An antibody Fv against a helix-hairpin-helix protein from Lampropedia

The target is a Lampropedia protein, or possibly one domain of it, containing a class 1 helix-hairpin-helix DNA-binding motif. Its site combines highly charged helices with glycine-rich loops that leave backbone exposed.

Target: MLKKLSALLLLWASMTAALAVDANQASAQELTQIKGIGEATAERIIEEREKAAFADWEDFIERVKGVGEKKAKSLSDAGLTVGGQSLEGPATGN

Starting Fv: VH: EVQLQQSGPELVKPGASVKISCKASGYDDDDASDNWVKQSPEKSLEWIGEMGLYFGRTTYNQNFKAKATLTVDQSSSTAYMQLKSLTSEDSAVYYCARLLVSNDEEKPYEVVVWGTGTTVTVSS VL: DIQMTQSPASLSASVGATVTITCRTSENIRNDLAWYQQRQGKSPQLLVYAASLLEDGVPSRFSGSGSGTQYSLKINSLQSEDVARYYCQHLYKKPRTFGGGTQLEIK

The two are predicted to dock like this:
């Protein structure tokens, strides 16, 4: 019983990890499952992280061409994380 | 099409401050930043800094951190740059410029729209 | 900071000539380079973005090329209206530095 529960939790965690796609860890295929990331953007993400891991969302926005602040918010809302973190919204909500 | 209208020329005394405005009009991309650029009388261009339009984050060229402050009034779609402790070396034309981020998956690019320019003259 | 070395500083050529302005960068900027034209008394205007893409409304006699640390703006069939100052700028990281500029004249 305990091993069955552990296996279910690991499956759930694996599905959660796959859905919570991290820019520093995810494969190209996993990245393209995020709405707004196509093959070209996924390739750019992987290319940039090979130079250095993304330190935070500001670093991601600066280095990944085609992704500005508003698109970054949209990608985060769709499940992208950077270093395990979702993008914080603006203080004013704008 | 975005247009950036800047405030008119300024003639000021050394030690004063000036606040330059940059008013955006026309349809705007949602993903943009406002940049500021100094053009010296010798025609060199220096990047002063930028403000992202969604979060309002600012980044300054280190050479201008003690000189310039960037702000925005979102209700009027107007960006501002304040220059303080003016000297004759600050006499220049100052531009705002909007950097627009394209959503093109294959060829993401940044296009730039320039403001009308503001001449600042610091009299001795 | 990325150093932007633009050459030549000044250039004089006849109408109909082909001219080339170069921009060398101190590090790879991955084609994140813009070319601007500034006519006397006017604001700069975008000619080329992403090193090689022509802005809408710019004549096809202008072209950009290059990669890595070396980029060029080429003007074929030079016209009298092309008298201006030209700048390159990288947009790869901050500060977003400019080349020193090239003054183009018609002889």
């Amino acid at each position: 019983m305990l091993k069955k529960l552990s296996a279910l939790l690991l499956l759930w965690a694996s599905m959660t990890a796959a859905l919570a796609v991290d820019a520093n860890q995810a494969s190209a295929q996993e990245l393209t499952q995020i709405k707004g990331i196509g093959e070209a953007t996924a390739e750019r993400i992987i290319e940039e992280r090979e130079k250095a891991a993304f330190a935070d969302w500001e670093d991601f926005i600066e280095r990944v061409k085609g992704v500005g602040e508003k698109k970054a918010k949209s990608l985060s809302d769709a499940g992208l994380t950077v270093g395990g973190q979702s993008l914080e919204g603006p203080a004013t909500g704008n | 099409e975005v247009q950036l209208q800047q405030s008119g020329p300024e003639l000021v005394k050394p030690g004063a401050s000036v606040k330059i405005s940059c008013k955006a009009s026309g349809y705007d991309d949602d993903d943009a930043s406002d940049n500021w650029v100094k053009q010296s009388p010798e025609k060199s261009l220096e990047w002063i800094g930028e403000m992202g339009l969604y979060f309002g984050r600012t980044t300054y060229n280190q050479n201008f951190k003690a000189k310039a402050t960037l702000t925005v009034d979102q209700s009027s779609s107007t960006a501002y740059m304040q220059l303080k402790s003016l000297t004759s070396e600050d006499s220049a034309v100052y531009y705002c410029a909007r950097l627009l981020v394209s959503n093109d998956e294959e060829k993401p690019y940044e296009v730039v729209v320039w403001g009308t320019g503001t001449t600042v003259t610091v009299s001795s | 900071d990325i150093q932007m070395t633009q050459s030549p500083a000044s250039l004089s050529a006849s109408v109909g000539a082909t001219v080339t302005i170069t921009c060398r960068t101190s590090e790879n900027i991955r084609n994140d380079l813009a070319w601007y034209q500034q006519r006397q008394g006017k604001s700069p205007q975008l000619l080329v973005y992403a090193a090689s893409l022509l802005e809408d409304g710019v004549p096809s006699r202008f072209s950009g090329s290059g990669s890595g640390t070396q980029y060029s703006l080429k003007i074929n069939s030079l016209q009298s209206e092309d008298v201006a100052r030209y700048y390159c700028q990288h947009l790869y990281k901050k500060p977003r530095t400019f080349g020193g500029g090239t003054q183009l004249e018609i002889k």

Numbering runs sequentially along each chain shown. Binder residues are labelled heavy-chain or light-chain, and each mutant is made from the running best and compared with it. All structures and effects on binding come from computation, not experiment.

At the start, heavy-chain Asp31 in CDR-H1 hydrogen-bonds to the target backbone from Gly68 to Lys71, while CDR-H2 lies against target Glu69. CDR-H3 reaches target Gly38 and Thr41, and the light chain meets target Glu47, Lys51 and Lys65.

With heavy-chain Glu105→Asp, the modelled interaction stays about the same, and the starting design is retained. The shorter CDR-H3 side chain keeps hydrogen bonds to target Gly38 and Thr41 and adds one to the Ala40 backbone, but gives up a salt bridge with Lys71. Gain and loss may cancel.

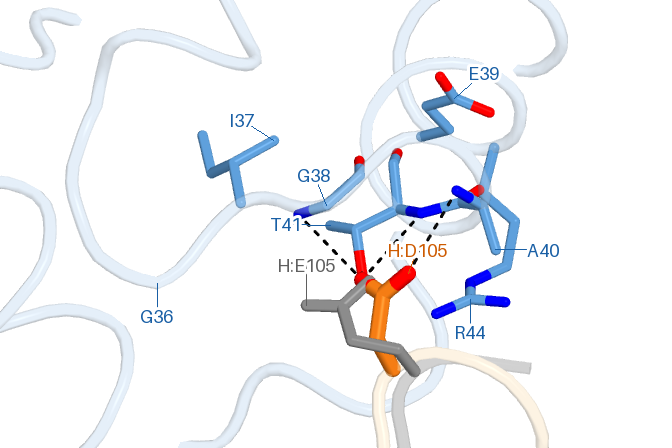
Heavy-chain Glu105→Asp, with the old side chain gray, the new one orange, and target residues including Gly38, Ala40 and Thr41 blue. Each close-up shows one of several predicted models, with close polar atoms joined by dashes; the discussion ignores those that don't recur across predictions.

Heavy-chain Leu53→Pro + Tyr54→Phe + Arg57→Asn is expected to reduce affinity and is dropped. The mutant has no reliable pose, so its contacts cannot be read. Asparagine cannot reproduce the salt bridge from heavy-chain Arg57 to target Glu58, and proline may distort CDR-H2.

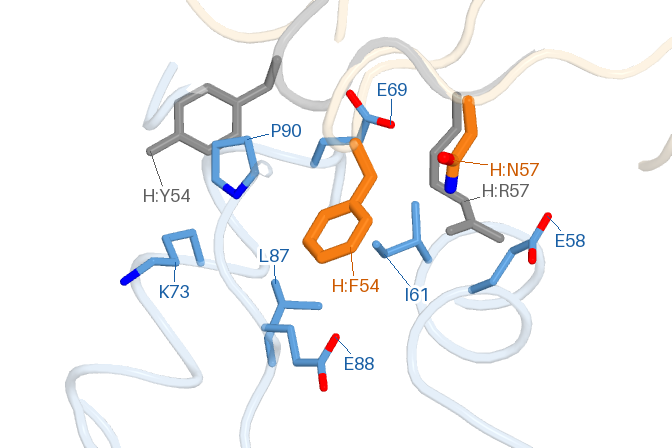
Heavy-chain Tyr54→Phe and Arg57→Asn, overlaid on the earlier pose near target Glu58, Glu69 and Lys73.

Heavy-chain Tyr54→Phe alone has little predicted effect and is not adopted. The ring loses target Pro90 but still rests on Glu69, Lys70 and Lys73, and the backbone bond to Glu69 survives. The hydroxyl therefore seems dispensable.

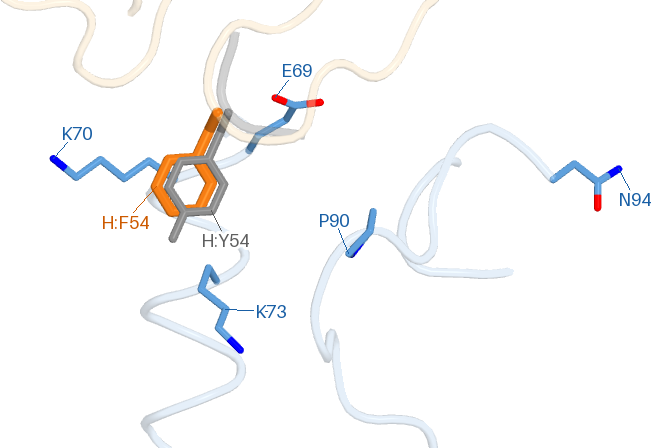
Heavy-chain Tyr54→Phe beside target Glu69, Lys70, Lys73 and Pro90.

For heavy-chain Gly52→Asp + Arg57→Ile with light-chain Asp32→Gly, the modelled interface deteriorates sharply, and the mutant is discarded. Its placement is uncertain. The swaps remove the partners of target Glu58 and Lys65 and could put a negative charge beside Glu69, but their effects cannot be separated.

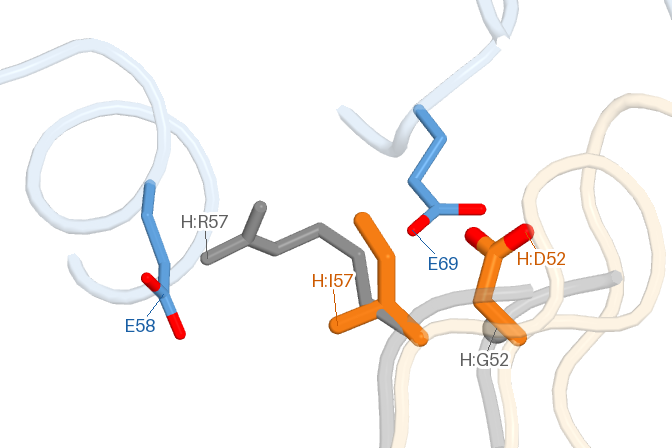
Heavy-chain Gly52→Asp and Arg57→Ile, superimposed on the earlier pose near target Glu58 and Glu69.

Light-chain Asp32→Tyr + Leu91→Phe makes the modelled interaction stronger and becomes the running best. The CDR-L1 tyrosine lies against target Lys65, and the CDR-L3 phenylalanine preserves a backbone bond to it. That lysine loses its salt bridges to light-chain Asp32 and heavy-chain Glu110, but also escapes the like charge of light-chain Arg96. Aromatic rings may suit its long hydrocarbon stem, though neither swap can claim the gain alone.

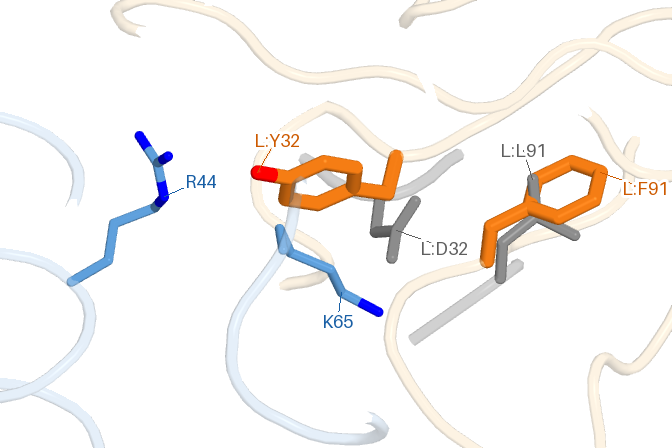
Light-chain Asp32→Tyr and Leu91→Phe near target Arg44 and Lys65.

With heavy-chain Phe55→Ile + Glu105→Ser, the predicted effect is negative, and neither swap is kept. Isoleucine holds target Glu69 and Leu87 but loses Lys73, Gly89 and Pro90. Serine only grazes the target where glutamate bonded to the backbone from Gly38 to Thr41. Losing those bonds is a plausible cause, although the smaller CDR-H2 contact may contribute.

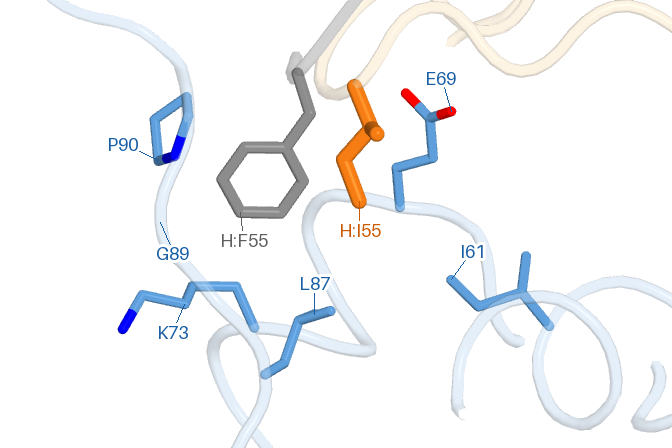
Heavy-chain Phe55→Ile among target Glu69, Lys73, Leu87 and Pro90.

Heavy-chain Glu105→Asp, now combined with the aromatic light chain, is expected to enhance affinity and joins the running best. Aspartate bonds to the backbone of target Gly38, Ala40 and Thr41 at the start of a helix, where free amide groups welcome a carboxylate. Nearby, heavy-chain Asn103 gains a bond to the target Gly66 backbone and contact with Lys71. In this background the glutamate has no Lys71 salt bridge to lose, which may explain why the same swap now helps.

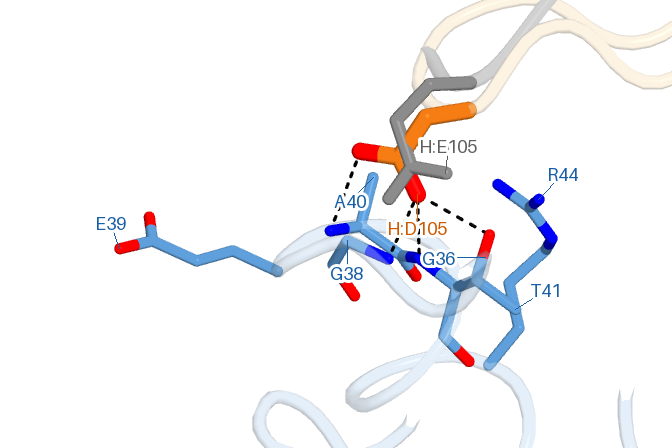
Heavy-chain Glu105→Asp against target Gly38, Ala40, Thr41 and Arg44.

Heavy-chain Asp105→Tyr with light-chain Tyr32→Leu makes the modelled interaction much weaker and is set aside. The heavy-chain tyrosine retains only a backbone bond to target Arg44, abandoning the helix end, and heavy-chain Asn103 lets go of target Gly66. Leucine still touches target Lys65. The lost hydrogen bonds are the most visible damage, but losing the light-chain ring may also matter.

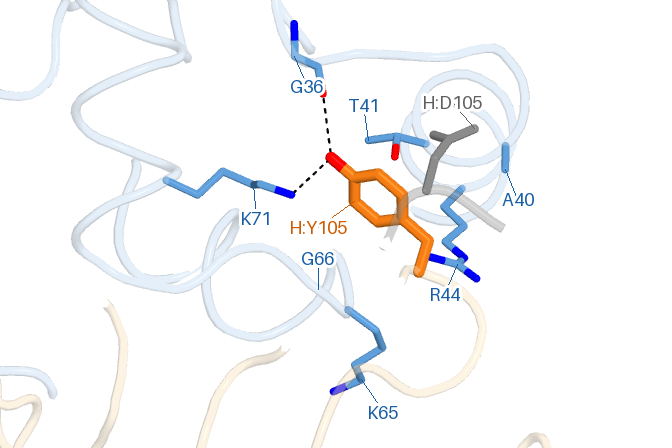
Heavy-chain Asp105→Tyr near target Ala40, Thr41, Arg44 and Lys71.

For heavy-chain Asp29→Gly + Phe55→Tyr + Glu106→Asp, the predicted effect is negative, so the running best stands. Tyrosine adds a bond to the target Glu88 backbone, but glycine loses a backbone bond to Lys70, and heavy-chain Asn103 leaves target Gly66 and Lys71. Heavy-chain residue 106 stays peripheral. The new bond apparently fails to repay the losses.

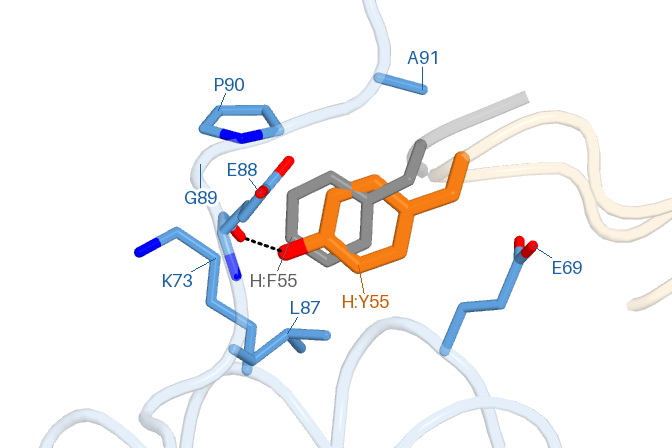
Heavy-chain Phe55→Tyr beside target Glu69, Leu87, Glu88 and Pro90.

Heavy-chain Asp31→Phe + Tyr54→Lys is expected to reduce affinity greatly and goes no further. No dependable pose emerges. The aspartate caps the helix beginning at target Glu69, which phenylalanine cannot do, while the new lysine would face target Lys70 and Lys73. Either change could be costly.

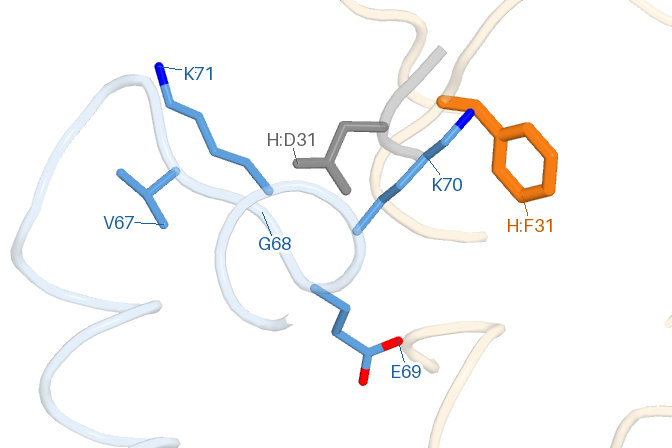
Heavy-chain Asp31→Phe, laid onto the earlier pose beside target Gly68 through Lys71.

With heavy-chain Tyr54→Phe + Arg57→Val and light-chain Tyr32→Asp, the modelled interface deteriorates markedly, and the mutant is rejected. Both CDR-H2 residues still touch target Glu69. The restored aspartate contacts target Lys65 without regaining its salt bridge, while heavy-chain Asn103 and Pro108 lose target Gly66. Since heavy-chain Tyr54→Phe was neutral earlier, suspicion falls on the other swaps, particularly removal of the light-chain ring.

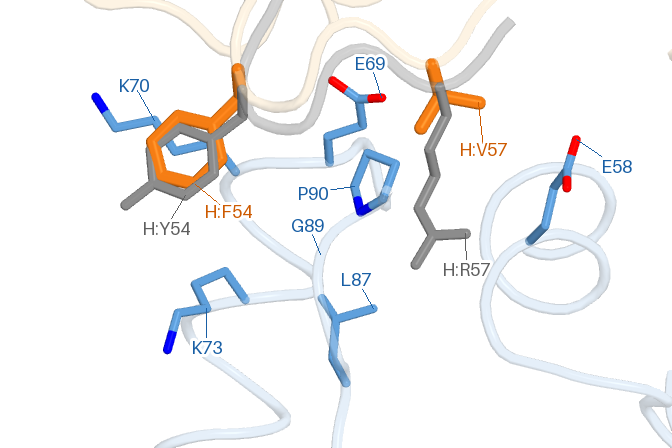
Heavy-chain Tyr54→Phe and Arg57→Val near target Glu58, Glu69 and Lys73.

Heavy-chain Arg57→Ser + Glu106→Ala with light-chain Asn31→Gly weakens the modelled interaction and is not carried forward. Serine hydrogen-bonds to target Glu69, and the other two positions have little or no target contact. Elsewhere, heavy-chain Leu53 and Asn103 lose bonds to target Glu69 and Gly66, respectively, suggesting an indirect effect on the loops.

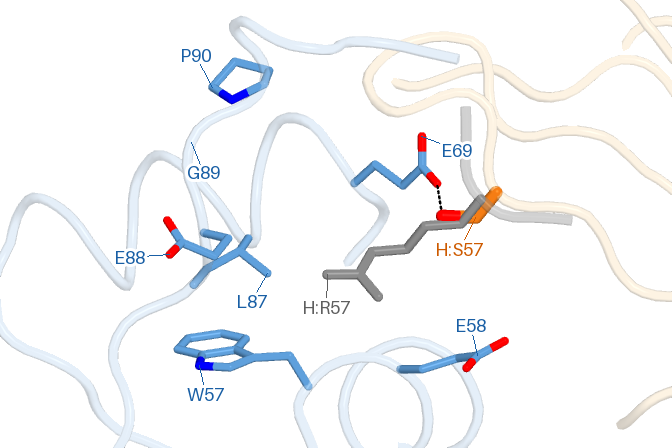
Heavy-chain Arg57→Ser near target Glu58, Glu69 and Leu87.

For heavy-chain Phe55→Leu + Lys107→Ser with light-chain Lys93→Arg, the modelled interface improves, and all three swaps enter the running best. Leucine keeps target Glu69, Leu87 and Gly89 while releasing Lys73 and Pro90; serine makes no stable contact. Where the CDR-L3 lysine scarcely reached the target, arginine forms a salt bridge with Glu48 and lies against Glu62 and Arg63, despite the nearby positive charges of Lys51 and Lys65. Heavy-chain Thr59 and light-chain Tyr92 also gain bonds to target Glu58 and Lys51, respectively. The arginine is an appealing explanation, but it is never tested alone.

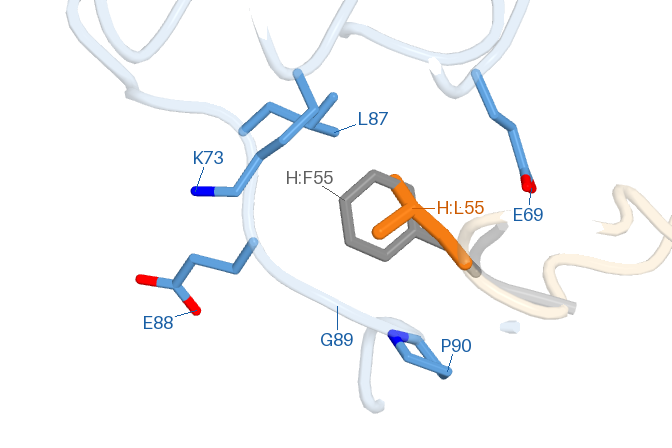
Heavy-chain Phe55→Leu beside target Glu69, Leu87 and Gly89.

Heavy-chain Asp105→Met is expected to reduce affinity, so aspartate stays. Methionine finds nonpolar contact with target Gly36, Lys71 and Leu75, but its side chain cannot replace the carboxylate's bonds at the helix end. Heavy-chain Asn103 also loses its contacts. This single swap suggests that polar capping is worth more here than added packing.

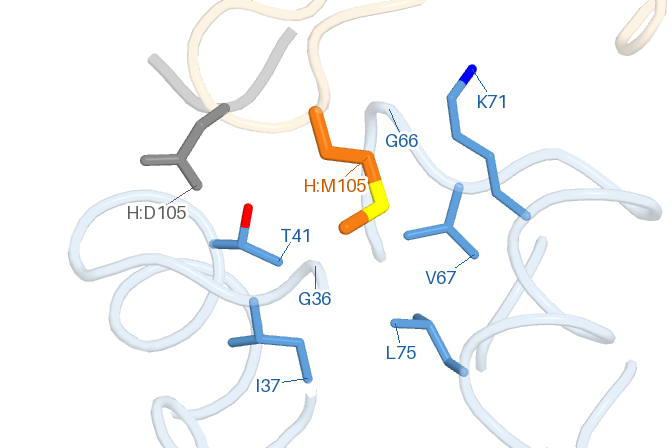
Heavy-chain Asp105→Met among target Gly36, Thr41, Lys71 and Leu75.

With heavy-chain Glu106→Arg + Val112→Pro and light-chain Arg30→Lys, the modelled interaction gets weaker, and the mutant is dropped. Lysine preserves the salt bridge to target Glu47, and neither heavy-chain position engages the target appreciably. However, heavy-chain Asp29, Asp31 and Asn103 lose bonds to target Lys70, Gly68 and Gly66, respectively. Proline may reshape the base of CDR-H3 and shift the pose.

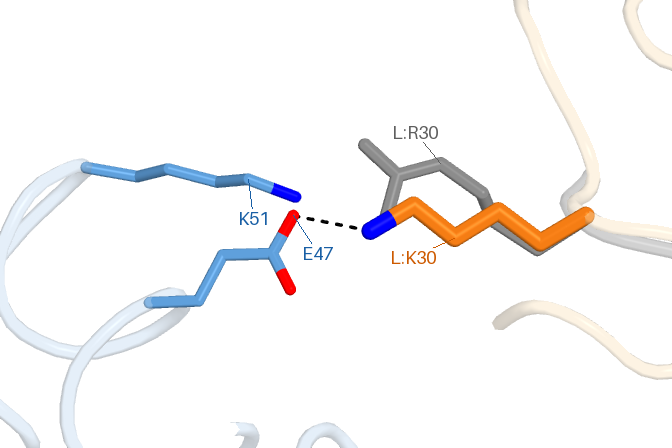
Light-chain Arg30→Lys beside target Glu47 and Lys51.

Heavy-chain Asp30→Ser + Val101→Ile + Glu106→Arg leaves predicted affinity essentially unchanged and is not adopted. Isoleucine rests on target Gly66 as valine did, and the other two positions contribute little contact before or after. Tolerance of the arginine here makes it a less likely culprit in the preceding mutant.

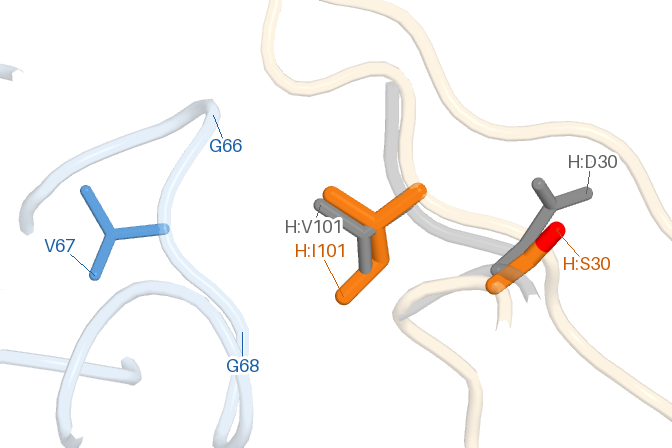
Heavy-chain Val101→Ile and Asp30→Ser near target Gly66, Val67 and Gly68.

The predicted effect of heavy-chain Arg57→Ser with light-chain Arg30→Lys + Glu55→Ala is neutral, and the running best remains. Serine keeps the backbone bond to target Glu69 and adds one from its side chain, lysine still pairs with target Glu47, and light-chain residue 55 stays off the interface. The serine and lysine thus seem unlikely to explain the earlier declines by themselves.

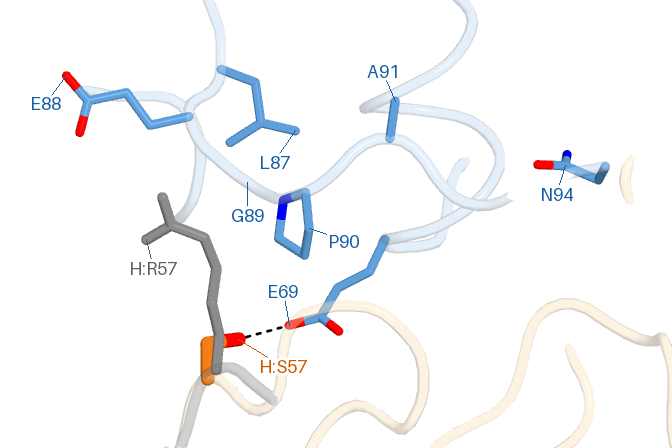
Heavy-chain Arg57→Ser near target Glu69, Leu87 and Glu88.

For heavy-chain Arg57→Ile + Asp105→Glu, the modelled interface holds roughly steady, and neither swap is taken up. Isoleucine adds packing against target Glu58 and Glu69. Glutamate preserves the helix cap and reaches the target Glu39 backbone, although heavy-chain Asn103 loses its bond to target Gly66. The changes may offset each other.

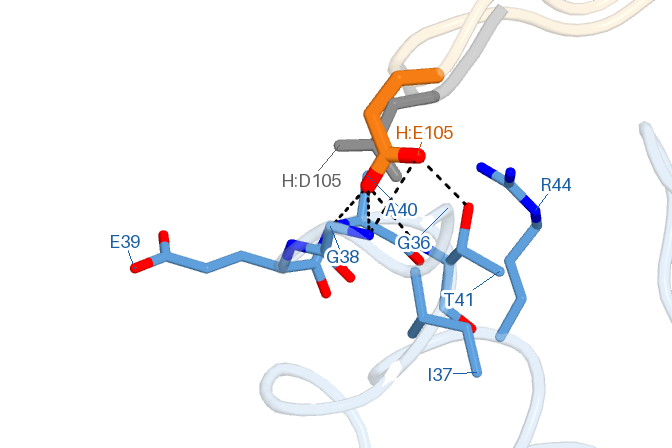
Heavy-chain Asp105→Glu against target Gly38, Glu39, Ala40 and Thr41.

The overall best carries heavy-chain Phe55→Leu + Glu105→Asp + Lys107→Ser and light-chain Asp32→Tyr + Leu91→Phe + Lys93→Arg. Its interface is confidently modelled, and its predicted binding is far stronger than that of the starting design.

Final Fv: VH: EVQLQQSGPELVKPGASVKISCKASGYDDDDASDNWVKQSPEKSLEWIGEMGLYLGRTTYNQNFKAKATLTVDQSSSTAYMQLKSLTSEDSAVYYCARLLVSNDDESPYEVVVWGTGTTVTVSS VL: DIQMTQSPASLSASVGATVTITCRTSENIRNYLAWYQQRQGKSPQLLVYAASLLEDGVPSRFSGSGSGTQYSLKINSLQSEDVARYYCQHFYRKPRTFGGGTQLEIK

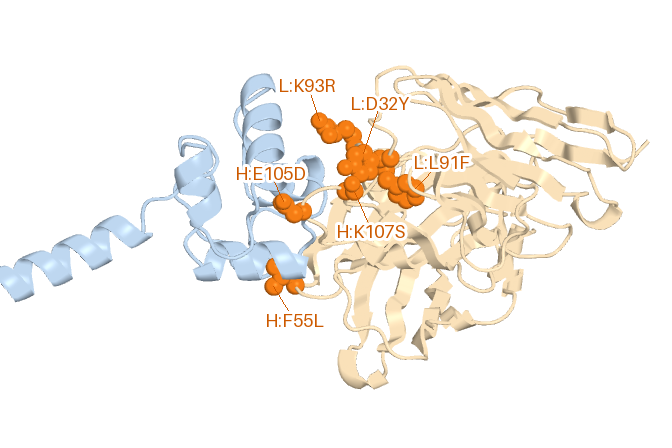
The final complex, with the target pale blue, the binder pale orange and side chains that differ from the start as orange spheres.

The predictions favor a carboxylate at each of two target helix ends: heavy-chain Asp31 at target Gly68 to Lys71, and heavy-chain Asp105, with glutamate a close alternative, at target Gly38 to Thr41. Every mutant that removes either acid fares worse in the models, though only heavy-chain Asp105→Met isolates the effect. Between these anchors, heavy-chain Val101, Asn103 and Pro108 hold the target loop at Gly66.

CDR-H2 grips target Glu69 largely through its backbone. The favored designs have an aromatic ring at heavy-chain 54 and a hydrophobic side chain at 55, while 57 accepts several kinds in the final background. On the light chain, the predictions prefer the aromatic pair Tyr32 and Phe91 by target Lys65, with a positive residue at 30 for target Glu47 and arginine at 93 for target Glu48. They discourage replacing the capping acids or the light-chain Tyr32 ring, and suggest caution with new prolines or glycines in the binding loops, even at positions that hardly touch the target.